# Side-chain changes in a minibinder against a DUF3310 domain-containing protein

The target was a DUF3310 domain-containing protein.

Target sequence: MADQVKKPSHYFRYKIEPVTFIMQNDIPYAEGNAIKYLCRWRFKHSTKEKQLEDLNKAKQYIDLLIEKETQTEIKLKLGK

Starting binder sequence: MTQKEIERLAVRFVVLGDVLDDLDEFLSPEEIAELEKEREEIAKAANITEEIAMRIVALDGLNKEPNEGYAEIENKILSR

Predicted starting complex, target first:
Amino acid sequence: MADQVKKPSHYFRYKIEPVTFIMQNDIPYAEGNAIKYLCRWRFKHSTKEKQLEDLNKAKQYIDLLIEKETQTEIKLKLGK
Amino acid sequence: MTQKEIERLAVRFVVLGDVLDDLDEFLSPEEIAELEKEREEIAKAANITEEIAMRIVALDGLNKEPNEGYAEIENKILSR
Repeated sequence: MADQVKKPSHYFRYKIEPVTFIMQNDIPYAEGNAIKYLCRWRFKHSTKEKQLEDLNKAKQYIDLLIEKETQTEIKLKLGK
Repeated sequence: MTQKEIERLAVRFVVLGDVLDDLDEFLSPEEIAELEKEREEIAKAANITEEIAMRIVALDGLNKEPNEGYAEIENKILSR
């Protein structure tokens, strides 16, 4: 079990928490998750492999936005 | 099942996934299993996968629905 009782270990790293920014500006789901993963990848996980997974998740959401704008299917790299 | 119902279930599906991914440190094994079971039931009912649900929510540009869904669960978890 994690030692934190109130907030995840990557919370409180920023003067404005990413979730607050996302919600208060009604940021759409894909953009919001890309922002979330870019902000947490250095802090959430202690292994390089899992940190890179977070970067890949951010990339997946960006790829979806590009697909929407180009009307071209982009194959997602699930879990990488 | 209507397109609106599928969209609602897709939102719930991705929100629960985000809770599991972001707030796992505050969840008991029983709570994790419950959320995973609900996700599995949604996937069967709506005939969707992780990728399909992500595409539905992201490509439609939804913002308030996933943000409010996440905030509701986050508040319950962090206020106890």

All structures and binding effects described here were predicted by computation, and none was measured.

## Helices 3 and 1

The first variant, A58V in binder helix 3, raised computed binding over the starting design. Alanine had only grazed target Y29, A30 and L64, whereas valine packed against target L64 and L65. Its two extra methyl groups probably filled nonpolar space that alanine could not reach. Nearby, binder N63 gained hydrogen bonds to the backbone of target Y29 and A30. A58V was carried forward.

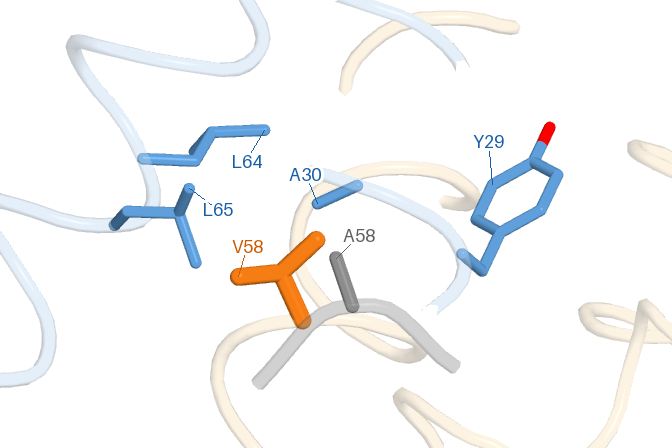
A58V with target Y29, A30, L64 and L65, showing the old side chain in gray, the new one in orange and target residues in blue. Dashes in these pictures mark polar contacts in a single prediction; the discussion ignores those that don't recur across predictions.

F26A, in helix 1, left computed binding about level with the best design so far and was not kept. The phenyl ring had lain against target K6, K7 and P8, while alanine made only marginal contact with K6. Packing on this stretch near the target's N-terminus appeared to contribute little.

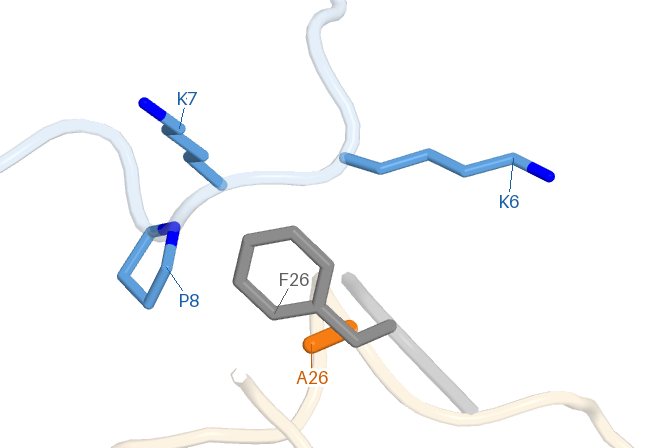
F26A with target K6, K7 and P8.

Computed binding went down with L59E in helix 3. Leucine had packed against target E67 and K68, whose side chains offer nonpolar stems beneath their charged tips. Glutamate scarcely reached K68 and formed no salt bridge with it. The lost packing, perhaps together with repulsion from target E67, was the likely cause, and leucine stayed.

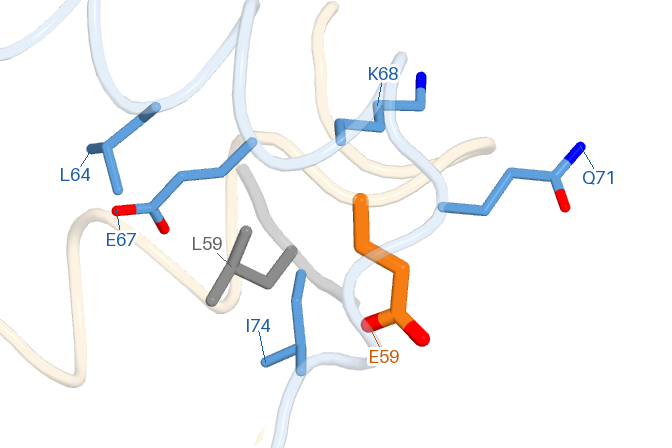
L59E with target L64, E67, K68, Q71 and I74.

D18S, in helix 1, made no appreciable difference to computed binding and was set aside. Aspartate had hydrogen-bonded to target Y29 and N33 and rested against the Y29 ring, whereas the shorter serine only brushed both residues. Those bonds may have brought little net benefit, since polar groups must give up water to form them.

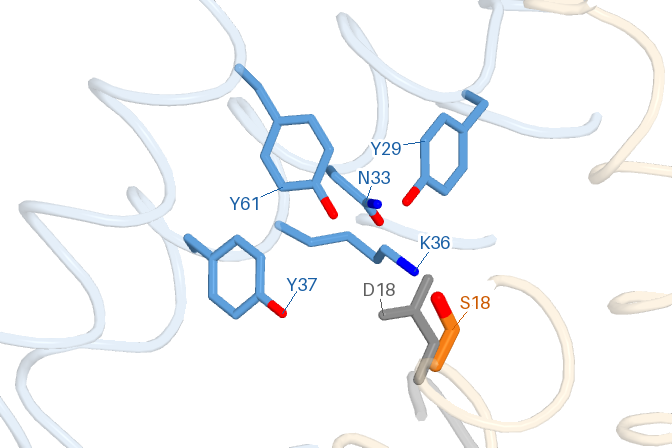
D18S with target Y29, N33, K36, Y37 and Y61.

## Helix 4

With P66I, early in helix 4, computed binding fell, so proline was retained. Both side chains packed against target Y29, and the differences lay elsewhere. Binder V57 lost its contact with Y29, binder D18 lost its bond to target N33, and the backbone-to-backbone bond from binder N63 to Y29 gave way to a different hydrogen bond. Proline's rigid ring may have held this region in a shape that fitted around the tyrosine.

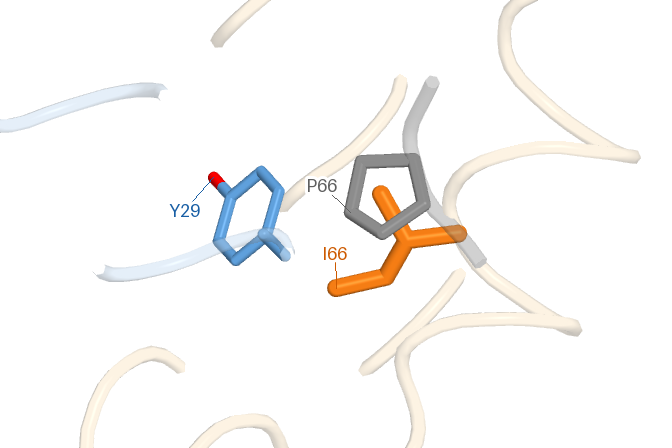
P66I with target Y29.

L78F, near the binder's C-terminus, gave about the same computed binding as the best design so far. Leucine had grazed target K6, and phenylalanine instead grazed target V5. The larger ring found no surface to settle on, and the change was dropped.

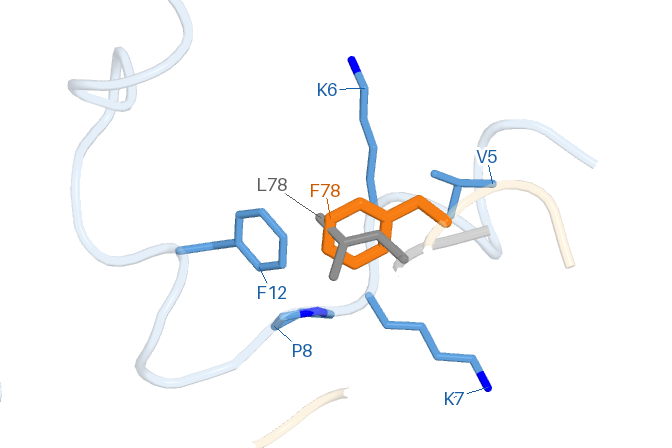
L78F with target V5, K6, K7, P8 and F12.

Computed binding also held steady with L78Y. Unlike leucine, tyrosine packed against target K6 and hydrogen-bonded to its backbone. A bond to an exposed and possibly mobile terminal segment may be worth little, which would agree with the F26A result. Leucine remained.

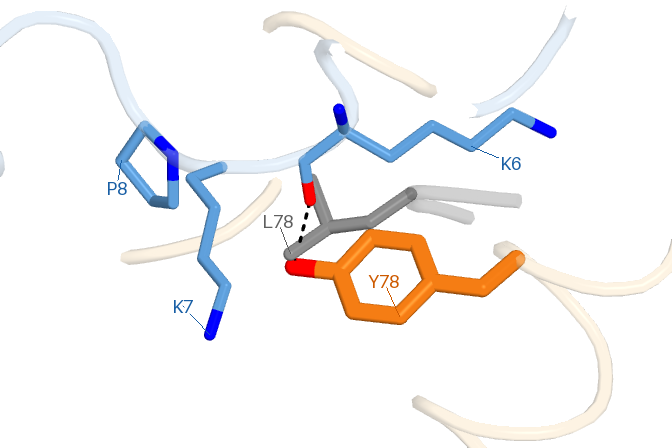
L78Y with target K6, K7 and P8.

N67M, in helix 4, moved computed binding neither up nor down and was not adopted. Asparagine had hydrogen-bonded to the backbone of target I27, while methionine packed against target M23 and Y29. The new nonpolar contacts seemed to offset the lost bond.

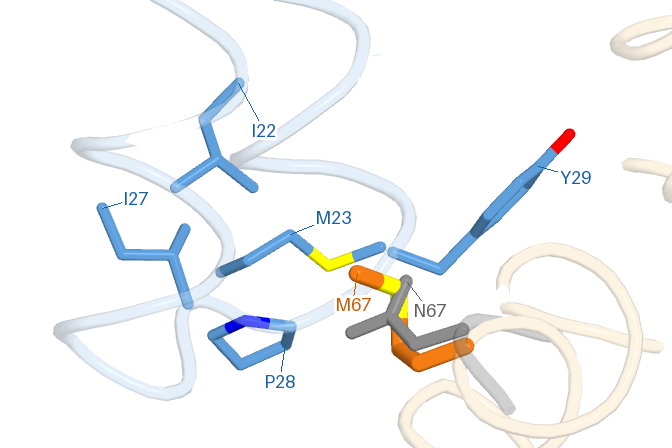
N67M with target I22, M23, I27, P28 and Y29.

## The loop after helix 3 and the helices around it

G61Y, in the binder loop between helices 3 and 4, lowered computed binding and was discarded. Tyrosine packed against target K68, which glycine had hardly reached, but binder N63 lost its hydrogen bonds to target Y29, A30 and E31. Glycine can adopt backbone angles that are unfavorable for other residues, so its replacement may have distorted the loop. Added contacts with the target's C-terminal tail did not compensate.

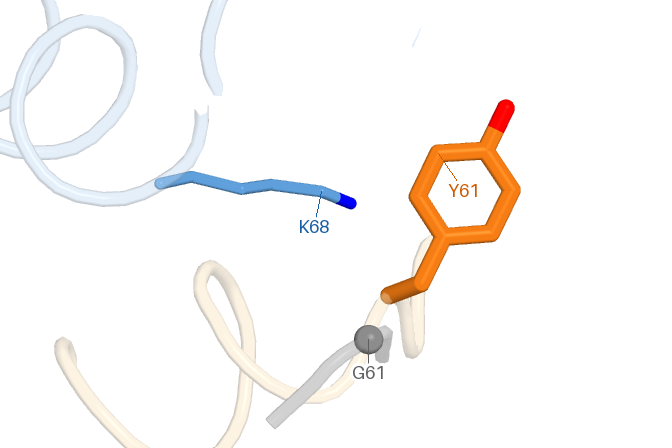
G61Y with target K68.

D18F, in helix 1, also sent computed binding down, and aspartate stayed. Phenylalanine gave up the hydrogen bonds to target Y29 and N33 and lay against target K36 instead. Because serine had lost the same bonds without penalty, the more plausible cause was the bulky nonpolar ring in a largely polar site.

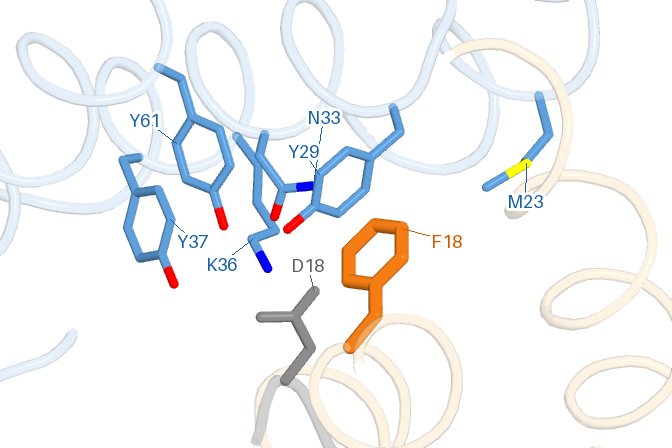
D18F with target M23, Y29, N33, K36, Y37 and Y61.

Computed binding went up with E74Y in helix 4. Glutamate had formed a hydrogen bond with target Y11, whereas tyrosine packed against target V19 and M23. Covering these hydrophobic side chains with an aromatic ring probably outweighed the lost bond. Other contacts shifted too: binder D21 gained a salt bridge to target K36, and binder V58 took up contact with target Y29 as binder D18 left it. The A58V/E74Y variant became the best design so far.

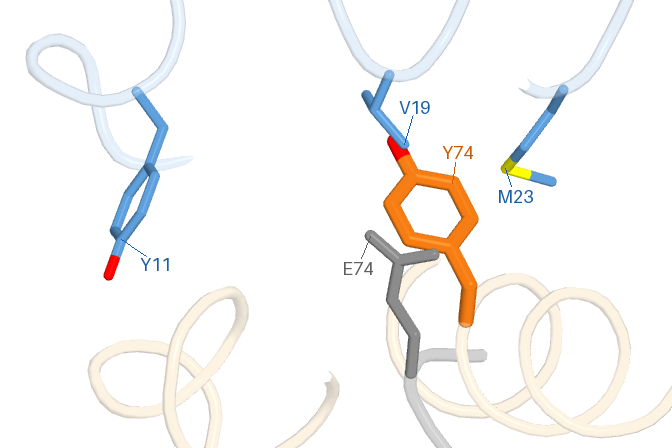
E74Y with target Y11, V19 and M23.

On this new background, F26V in helix 1 left computed binding essentially unchanged and was not kept. Phenylalanine by then only skimmed target K6, and valine had no persistent contact with the target. As with alanine, removing the ring appeared to cost little.

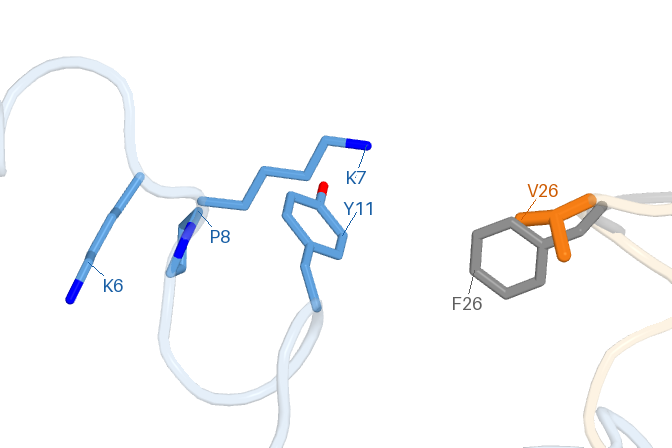
F26V with target K6, K7, P8 and Y11.

## Contacts near target residues 23 to 31 and the binder's C-terminus

The charge reversal K64E, at the start of helix 4, had no clear effect on computed binding, and lysine was retained. Glutamate lost the salt bridge to target D26 but still packed against target P28. The ion pair may have been too exposed to water to matter much.

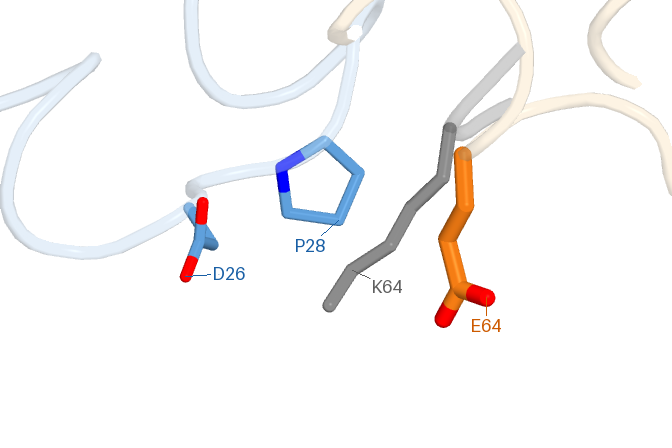
K64E with target D26 and P28.

Computed binding stayed about the same with N63D in the binder loop, so this change was also left out. Aspartate lost asparagine's hydrogen bonds to target E31 and the backbone of target A30, but kept the packing on target P28 and the backbone-to-backbone bond with target Y29. That last bond was lost in both P66I and G61Y, which suggested that the loop's placement mattered more than this side chain's bonds.

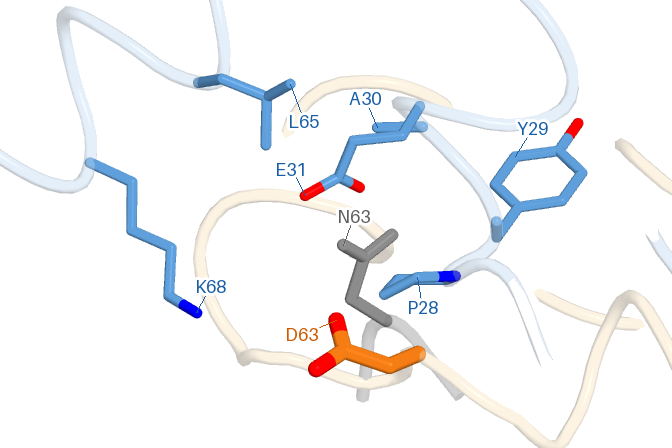
N63D with target P28, Y29, A30, E31, L65 and K68.

S79E, at the end of helix 4, was neutral for computed binding and was not carried forward. Neither serine nor glutamate made lasting contact with the target, so the added charge had no evident partner.

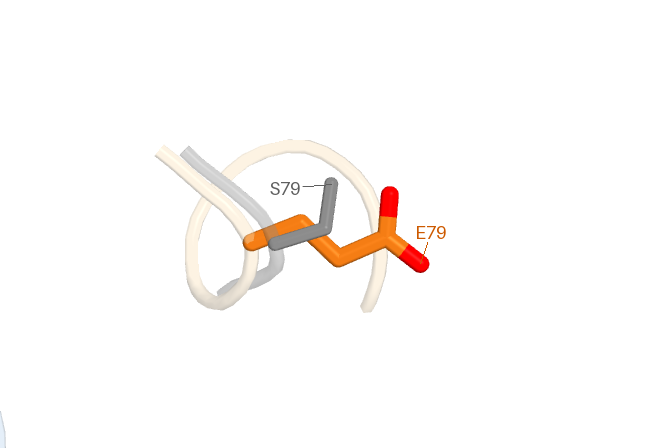
S79E, with no target residue close enough to be drawn.

A71S, in helix 4, left computed binding roughly where it was, and alanine stayed. Both small side chains sat at the fringe of target M23, and the added hydroxyl formed no bond with the target.

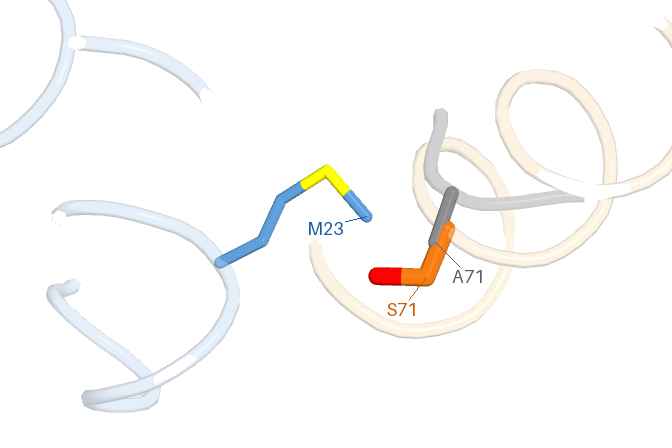
A71S with target M23.

## The resulting design

The best design overall was A58V/E74Y. Its computed binding was far higher than that of the starting design, and its interface was predicted with confidence.

Final binder sequence: MTQKEIERLAVRFVVLGDVLDDLDEFLSPEEIAELEKEREEIAKAANITEEIAMRIVVLDGLNKEPNEGYAEIYNKILSR

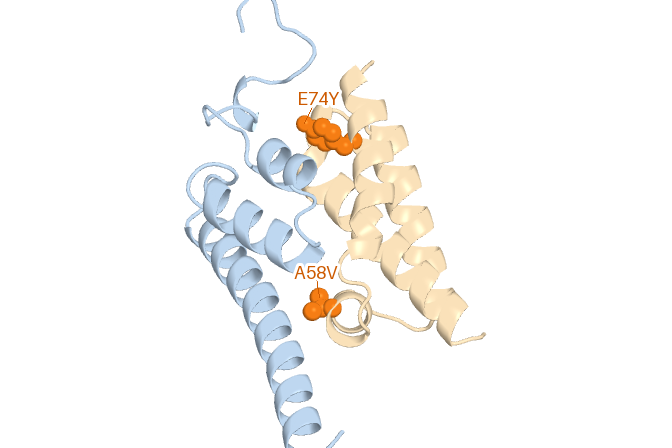
The final complex, with the target in pale blue, the binder in pale orange and the changed side chains V58 and Y74 as orange spheres.

## What the target wants from a binder

The predictions favored nonpolar coverage of two target surfaces. On the first, binder helix 3 was best served by valine at 58, against target Y29 and L64, and leucine at 59, against the stems of target E67 and K68. On the second, an aromatic tyrosine at binder position 74 covered target V19 and M23. Between them, the predictions favored binder G61 and P66, probably because they positioned binder N63 for backbone pairing with target Y29.

Several other contacts were present but never varied, so their importance remained untested. Binder V14 and V57 packed against target Y29, and binder M54 against target Y61 and L64. Binder D21, D22 and D24 formed salt bridges within the target's basic patch of K36, R40 and K44, while binder R55 paired with target E67.

Binder positions 26, 63, 64, 67, 71, 78 and 79 tolerated the changes tried without a predicted gain, and position 18 accepted either aspartate or serine. The predictions argued against a bulky ring at binder position 18 or 61, an acidic side chain at 59, and isoleucine in place of proline at 66.